Student: A phenylalanine sits in a loop just past a strand of the target, a DUF4265 domain-containing protein from unclassified Massilia. How might a 72-residue minibinder engage that surface?

The target sequence, possibly one domain of the protein: MINDKSADSKSAGMVKVFFDLEQVDGFPPVSVESLWAEKNDNGLFKIANIPFYVMGIALGDEISARLELNGELKFDSLVNSHGHSTIRMVFFELDSRDELIRKIEALGCAWEGSHEPSLIAIDVPPSADLSQILSFLSEGFSQDLFDYQEGAIRE

The starting binder: MRKTFKSDRGRLLIAEEIDGDPDRWRVTLYRLKDPDDDDPENARELIEFEATDEEMLSFAFALGLKLIRVSR

A model of the two together, with the target as the first chain:
Amino acid sequence: MINDKSADSKSAGMVKVFFDLEQVDGFPPVSVESLWAEKNDNGLFKIANIPFYVMGIALGDEISARLELNGELKFDSLVNSHGHSTIRMVFFELDSRDELIRKIEALGCAWEGSHEPSLIAIDVPPSADLSQILSFLSEGFSQDLFDYQEGAIRE
Amino acid sequence: MRKTFKSDRGRLLIAEEIDGDPDRWRVTLYRLKDPDDDDPENARELIEFEATDEEMLSFAFALGLKLIRVSR
């Protein structure tokens, strides 16, 4: 279980939605990822933070969820996407990490850190130029500055 | 214990347990010269760090690496 969000139980007006992860040989390293979401008037839940493990989900997505017997809201389906992409990055040189993050921010993206300083998750909003982001990532990969995973790509 | 992970993008990751502690790993990431190779002596080291088990597995997952070997 991911517990890097243990201090976030007090976000006003928000609820946690739990995503089951299919583990094969301990991969991913947790069986569940929780994301913060805002319940909309239409009964859907709008994702409010950047996923680290879930594939195919991005910030701003509207999803359906079911209340389980244990009191947890469990992800059911993606209902609407709103043009955000999710990318995970691993930096190979920590001395260059902050400079590279500043470039990502200058390109219009937000990011969240993990307990591992070399690993971050990135939100690419619809207002950002996804092609420019992907070109930046491809160049950094070819220069051995970092590697990346496309968690959800919304063109 | 030693775990070996590999990707189809020419990355190889070796995680070696530190002091027999299952939550302490020395993690080394390599670039392979030959994508069919899995020998770190034939690869370029990119980064090395110490991690907990969850941090090591999160790192490997984020890179799309797959476990190919577990050894002592």
């Amino acid at each position: 279980m991911i517990n890097d969000k243990s201090a976030d139980s007090k976000s006003a007006g928000m609820v946690k939605v739990f995503f089951d992860l299919e583990q094969v040989d301990g991969f991913p390293p947790v069986s569940v990822e929780s994301l913060w979401a805002e319940k909309n008037d239409n009964g859907l839940f709008k994702i409010a933070n950047i996923p680290f493990y879930v594939m195919g989900i991005a910030l701003g997505d509207e999803i359906s969820a079911r209340l389980e017997l244990n009191g947890e809201l469990k992800f059911d389906s993606l209902v609407n996407s709103h043009g955000h992409s999710t990318i995970r990055m691993v930096f190979f040189e920590l001395d260059s990490r902050d400079e590279l993050i500043r470039k990502i921010e200058a390109l219009g993206c937000a990011w969240e850190g993990s307990h591992e300083p070399s690993l971050i998750a990135i939100d690419v909003p619809p207002s950002a130029d996804l092609s420019q982001i992907l070109s930046f990532l491809s160049e950094g990969f070819s220069q051995d500055l970092f590697d990346y995973q496309e968690g959800a790509i919304r063109e | 214990m030693r775990k070996t992970f590999k990707s189809d993008r020419g990355r190889l990751l070796i995680a070696e347990e530190i002091d027999g502690d299952p939550d302490r790993w020395r993690v080394t990431l390599y670039r392979l010269k030959d994508p069919d190779d899995d020998d770190p002596e034939n690869a370029r080291e990119l980064i090395e760090f110490e991690a907990t088990d969850e941090e090591m597995l999160s790192f490997a997952f984020a890179l799309g690496l797959k476990l190919i070997r577990v050894s002592r």

Tutor: All structures and binding effects here are computed, not measured. Each mutant carries substitutions in the binder and is compared with the reference, the best design so far. The start has no reliable pose, so its contacts are unknown.

Student: What about Phe49 to Ala in the fourth strand, with Ser58 to Leu in the helix?

Tutor: The pair is predicted to be deleterious. The pose stays uncertain, leaving no contacts to explain why.

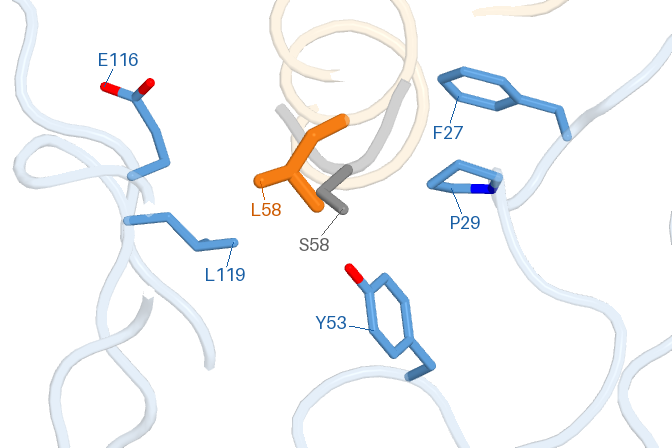
Ser58 to Leu near target Pro29 and Tyr53, with the old side chain gray, the new one orange and target residues blue. Only one of the repeated predictions is pictured each time, with dashes for its possible hydrogen bonds; only those that persist from model to model count as bonds in the text.

Student: And Leu63 to Phe in the helix, with Leu67 to Phe in the fifth strand?

Tutor: These larger rings are predicted to be neutral, and the binder still finds no definite placement.

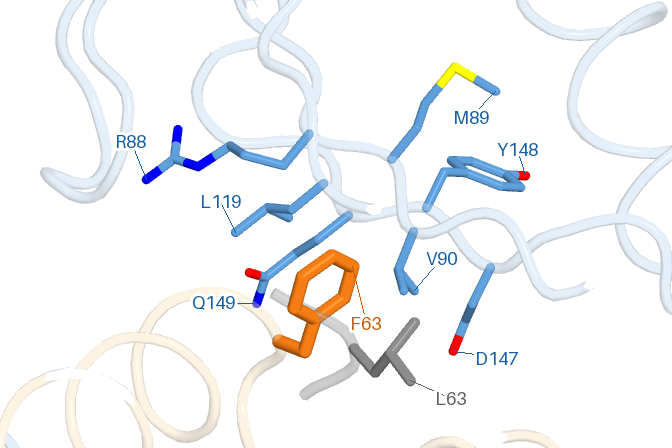
Leu63 to Phe near target Val90 and Asp147.

Student: Leu46 to Asn, in the fourth strand?

Tutor: That mutant is predicted to bind worse. A polar amide replaces a hydrophobic side chain, but without a dependable pose the cause is unclear.

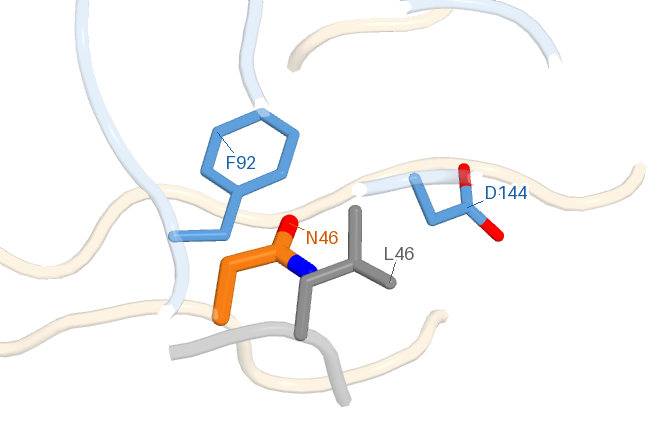
Leu46 to Asn near target Phe92 and Asp144.

Student: Suppose Leu46 to Met comes with Leu67 to Phe and, in the third strand, Arg31 to Gln?

Tutor: The prediction is deleterious, with no settled interface to show which substitution matters.

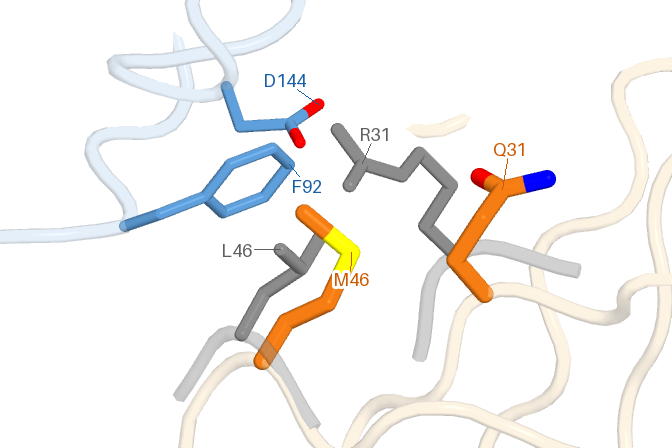
Leu46 to Met and Arg31 to Gln near target Phe92 and Asp144.

Student: How about Arg9 to Met in a loop, Ile47 to Val in the fourth strand and Glu54 to Val in the helix?

Tutor: Worse binding is predicted. Charges disappear, but the unresolved pose cannot tie the result to them.

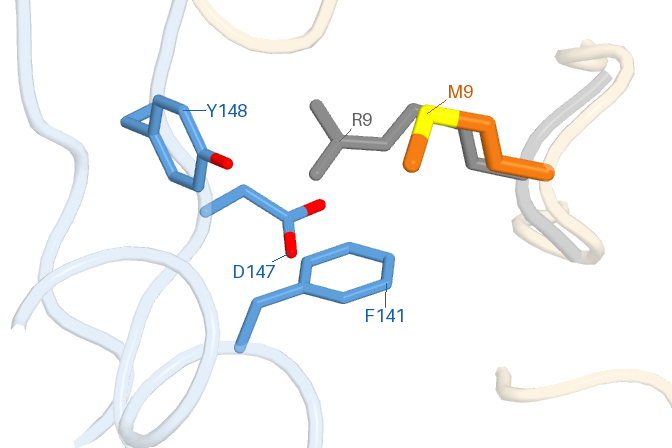
Arg9 to Met near target Phe141, Asp147 and Tyr148.

Student: Ile47 to Val with Ser58 to Thr?

Tutor: This conservative pair is predicted to be neutral, and the pose remains in doubt.

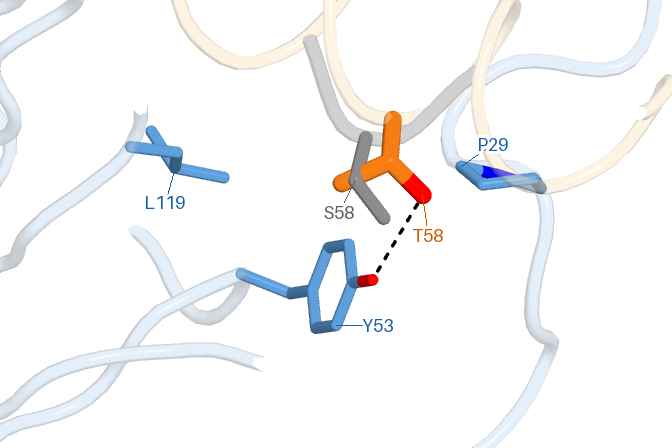
Ser58 to Thr near target Pro29, Tyr53 and Leu119.

Student: Phe49 to Val with Glu54 to Pro?

Tutor: It is predicted to bind worse, again without a trustworthy pose. Proline can disturb a helix, though losing the ring could also matter.

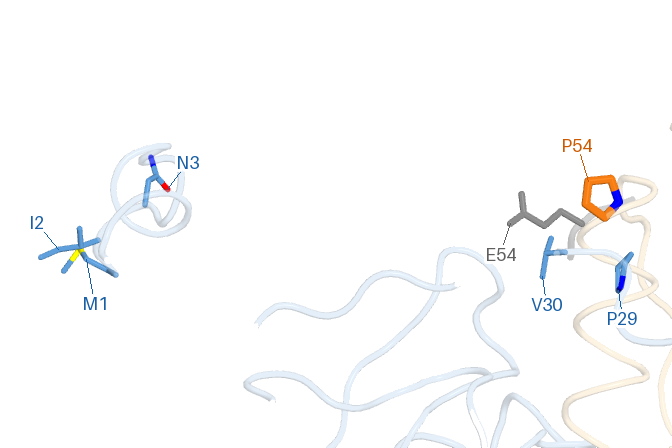
Glu54 to Pro near target Pro29 and Val30.

Student: What of Arg44 to Lys in the fourth strand, with Gly64 to Glu in the loop after the helix?

Tutor: Together they are predicted to be strongly beneficial, and this mutant becomes the reference. A credible pose emerges: Lys44 forms a salt bridge with target Asp144, and Glu64 rests against target Gln149. These contacts may anchor the binder at separate points, but neither substitution can take the credit alone.

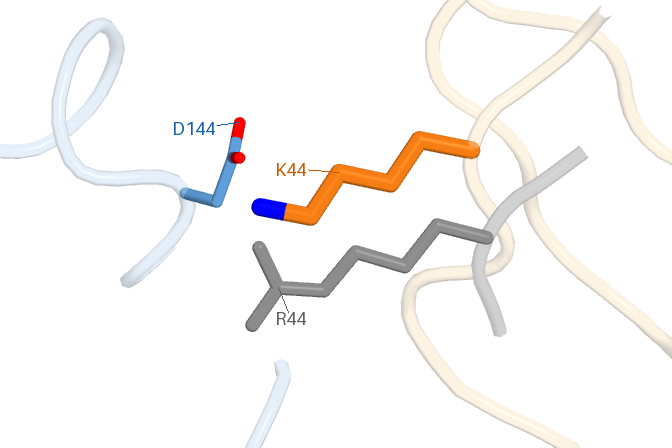
Arg44 to Lys near target Asp144.

Student: In that pose, Ser58 hydrogen-bonds to target Tyr53. What does Ser58 to Thr do alone?

Tutor: It is predicted to be strongly deleterious. Thr58 loses the bond and only grazes target Pro29, Tyr53 and Leu119. Its extra methyl may misalign the hydroxyl in this particular background.

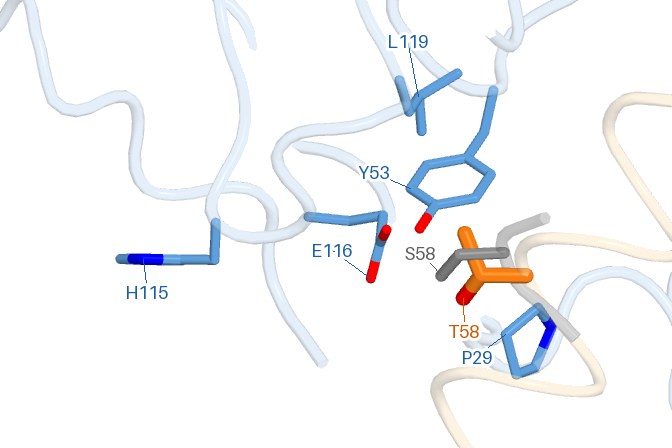
Ser58 to Thr near target Pro29, Tyr53 and Leu119.

Student: Arg9 pairs with target Asp147 and contacts Phe141 and Tyr148, hydrogen-bonding to the latter. Helix residue Phe59 lies on target Val90 and Phe92, and Glu64 on Gln149. What about Arg9 to Tyr, Phe59 to His and Glu64 to Asn?

Tutor: The mutant is predicted to bind far worse. Tyr9 makes no lasting contact. His59 keeps target Val90 but trades Phe92 for Glu116, Leu119 and a hydrogen bond to Ser118, while Asn64 hydrogen-bonds to Gln149. The new contacts probably cannot repay the lost salt bridge and aromatic packing.

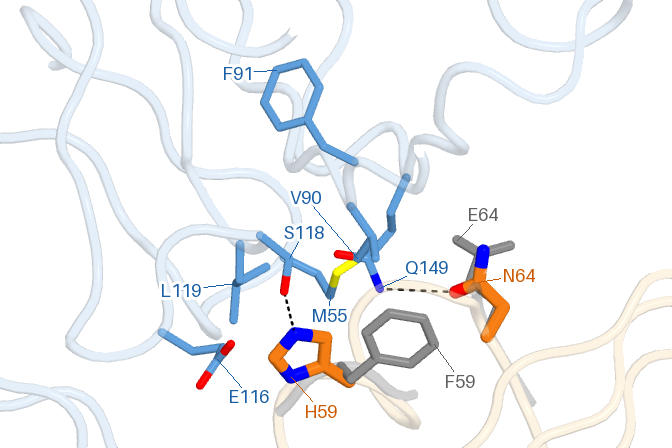
Phe59 to His and Glu64 to Asn near target Val90, Ser118 and Gln149.

Student: Strand residues Leu29 and Ile47 both touch target Phe92. Take Leu29 to Met and Ile47 to Leu, plus Glu64 to Met at the Gln149 contact.

Tutor: The predicted effect is severely deleterious, and the pose becomes unreliable. Shape around target Phe92 may matter, or the charge of Glu64; this mutant cannot separate them.

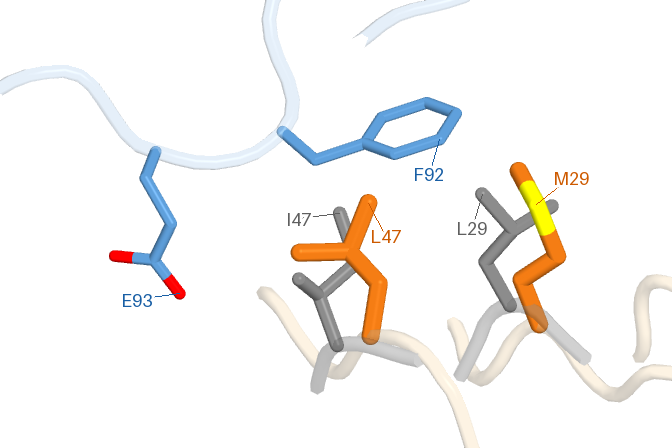
Ile47 to Leu and Leu29 to Met, laid onto the earlier pose near target Phe92.

Student: Ala62, in the helix, touches target Val90. Ala62 to Val?

Tutor: That is predicted to be beneficial and is carried forward. Val62 reaches target Arg88, Met89 and Tyr148 as well as Val90, and binder Phe61 gains packing and a backbone hydrogen bond with target Gln149. The larger side chain probably fills space that alanine leaves against the target's strands.

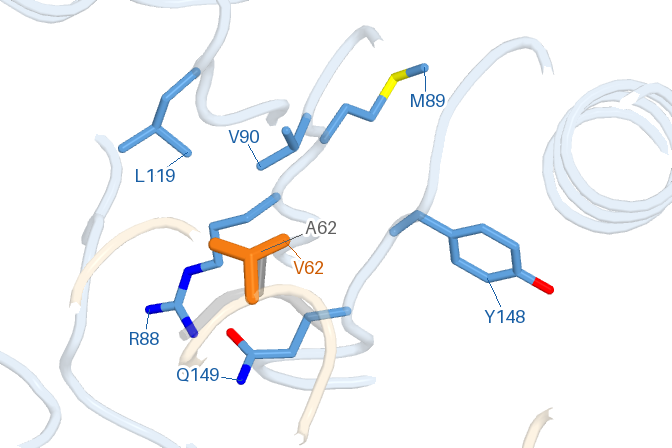
Ala62 to Val near target Arg88, Met89, Val90 and Tyr148.

Student: Arg11, in the second strand, bridges target Asp144 and Asp147 and contacts Phe92 and Phe141. Leu29 meets that same Phe92, and Phe61 covers target Phe27, Pro28, Tyr53 and Gln149. What about Arg11 to His, Leu29 to Phe and Phe61 to His?

Tutor: Much worse binding is predicted. Phe29 still meets target Phe92. His11 keeps its aromatic neighbours and hydrogen-bonds to target Asp147, but the salt bridges vanish, and His61 retains only target Pro28 and Tyr53. Shorter and mostly uncharged, histidine seems a poor stand-in for arginine, and it covers less than phenylalanine.

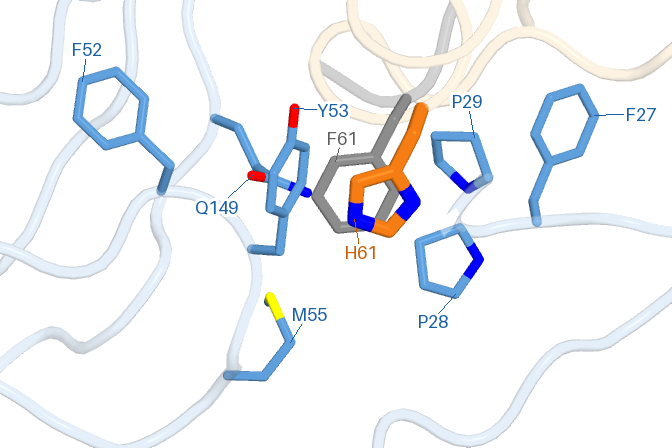
Phe61 to His near target Phe27, Pro28, Tyr53 and Gln149.

Student: Leu63 sits against target Val90 and Asp147. Leu63 to Gln?

Tutor: This one is predicted to be deleterious. Gln63 keeps those neighbours and adds target Phe92, but binder Arg11 loses its packing on Phe92 and its salt bridge to Asp147. A polar amide may suit this partly hydrophobic spot poorly and unsettle the arginine.

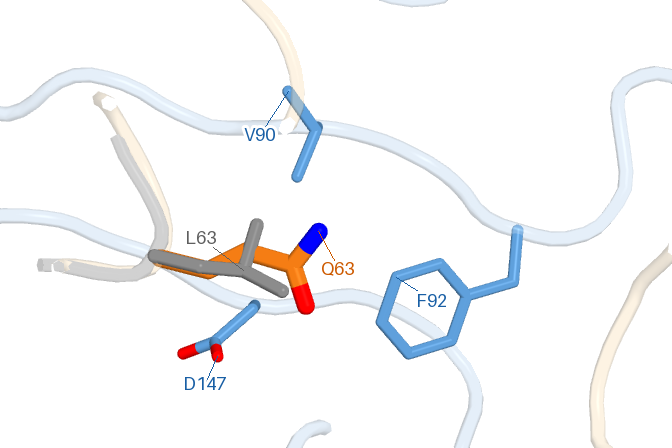
Leu63 to Gln near target Val90, Phe92 and Asp147.

Student: Phe5, in the first strand, touches target Phe27, while Arg9 holds target Phe141, Asp147 and the Tyr148 backbone. Phe5 to Val with Arg9 to Gln?

Tutor: The pair is predicted to bind far worse. Val5 still reaches target Phe27, but Gln9 merely brushes Phe141. Losing the salt bridge and backbone hydrogen bond is a plausible cause, although the smaller Val5 may contribute.

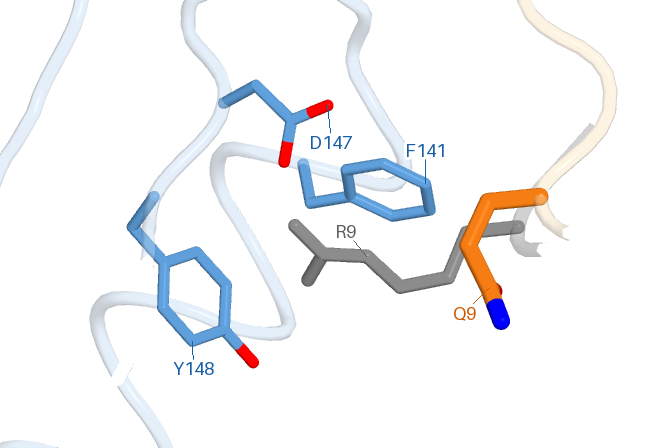
Arg9 to Gln near target Phe141, Asp147 and Tyr148.

Student: Ser71, in the fifth strand, has no consistent target contact. Ser71 to Glu?

Tutor: It is predicted to be neutral. Glu71 also stays clear of the target, so its charge presumably has little to act on.

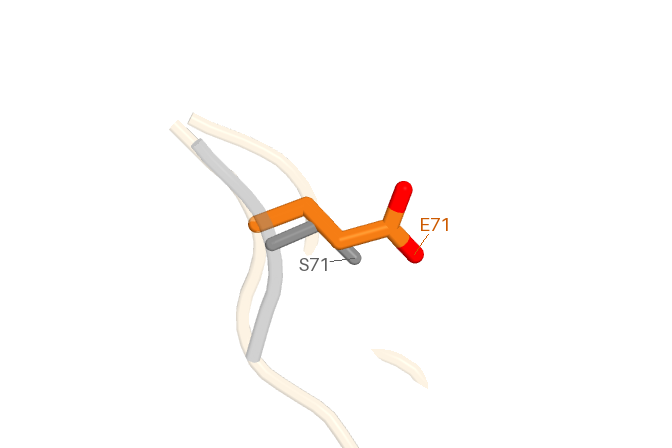
Ser71 to Glu, with no target residue close enough to draw.

Student: Ile47 touches target Phe92, Glu54 and Ser58 touch target Pro29, and Ser58 hydrogen-bonds to Tyr53. What about Ile47 to Val, Glu54 to Leu and Ser58 to Thr?

Tutor: This mutant is predicted to bind better and becomes the reference. Val47 keeps target Phe92, Leu54 lies on Pro29, and Thr58 both hydrogen-bonds to and packs against Tyr53. Binder Phe61 also gains Pro29. Leucine plausibly suits a proline ring better than glutamate does, though no mutant isolates it. Threonine's earlier predicted cost apparently depends on its surroundings, which now include Val47, Leu54 and Val62.

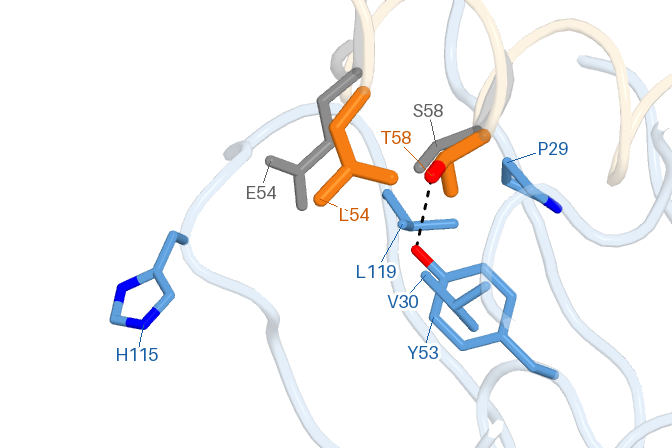
Ser58 to Thr and Glu54 to Leu near target Pro29 and Tyr53.

Student: Val62 now contacts target Arg88 and Val90, Glu64 contacts Gln149, and the binder's helical Asp53 has no steady partner. Asp53 to Phe, Val62 to Ala and Glu64 to Gly?

Tutor: The combination is predicted to be strongly deleterious. Phe53 finds no partner, Ala62 only skims the target, and Gly64 lets go. Binder Phe61 also loses its backbone bond to target Gln149. Trimming positions 62 and 64 probably loosens this end of the helix, consistent with the earlier predicted gain from Val62.

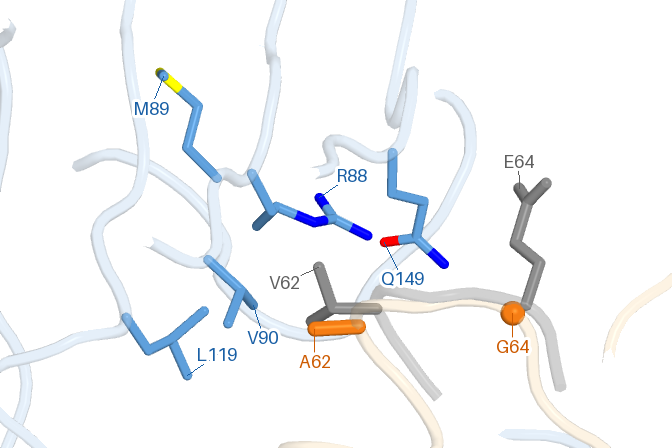
Val62 to Ala and Glu64 to Gly near target Arg88, Val90 and Gln149.

Student: Arg31 forms a salt bridge with target Asp144, Val47 touches Phe92, and Phe61 spans target Phe27, Pro28, Pro29, Tyr53 and Gln149. Arg31 to Tyr, Val47 to Thr and Phe61 to Leu?

Tutor: Binding is predicted to be far worse, and no reliable pose survives. A charge, a nonpolar contact and a broad ring all change at once, so any could be responsible.

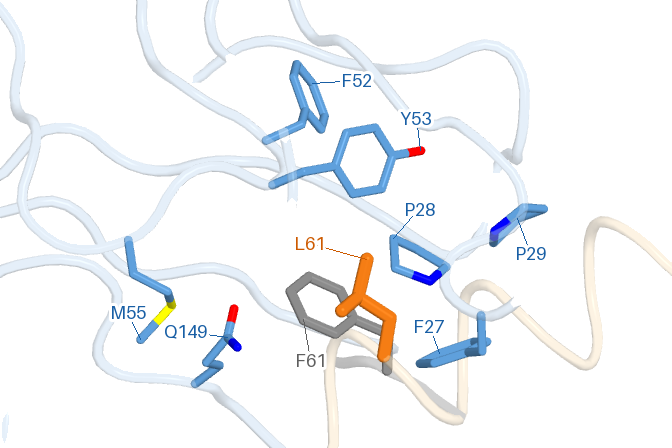
Phe61 to Leu near target Phe27, Pro28, Pro29 and Tyr53.

Student: Which design comes out best?

Tutor: The one carrying Lys44, Val47, Leu54, Thr58, Val62 and Glu64. It has a confidently modelled interface and is predicted to bind far better than the start.

Its sequence: MRKTFKSDRGRLLIAEEIDGDPDRWRVTLYRLKDPDDDDPENAKELVEFEATDLEMLTFAFVLELKLIRVSR

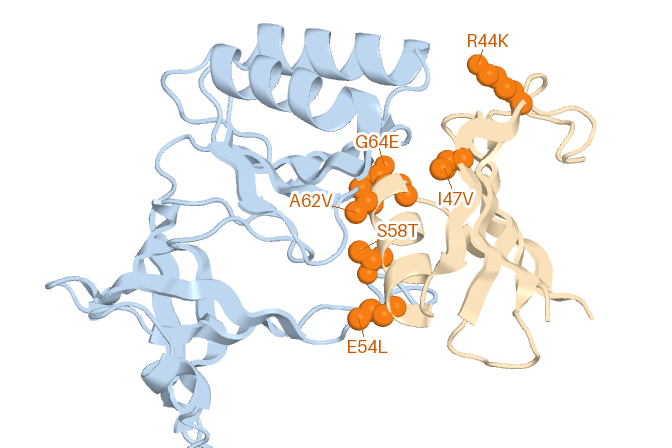
The whole final complex, with the target pale blue, the binder pale orange and side chains that differ from the start as orange spheres.

Student: So what does this target want?

Tutor: The predictions favor hydrophobic packing flanked by positive charge, though many positions change only in combination. Target Phe92 gathers the binder's nonpolar Leu29, Leu46, Val47 and Phe59, while target Val90 takes Phe59, Val62 and Leu63. Single substitutions support valine over alanine at 62 and leucine over polar amides at 46 and 63.

The target's Asp144 and Asp147 favor long, positive side chains, supplied by binder Arg9, Arg11, Arg31 and Lys44. Around the target's Phe27 to Pro29 loop and Tyr53, the predictions favor a broad aromatic ring at binder position 61, with nonpolar Phe5, Leu54 and Leu57 alongside. A small hydroxyl at 58 bonds to target Tyr53, with serine or threonine preferred according to context, and Glu64 meets target Gln149.

They argue against removing those positive charges, replacing Phe59 or Phe61, shrinking positions 62 and 64, or assuming that a conservative substitution behaves alike in every background.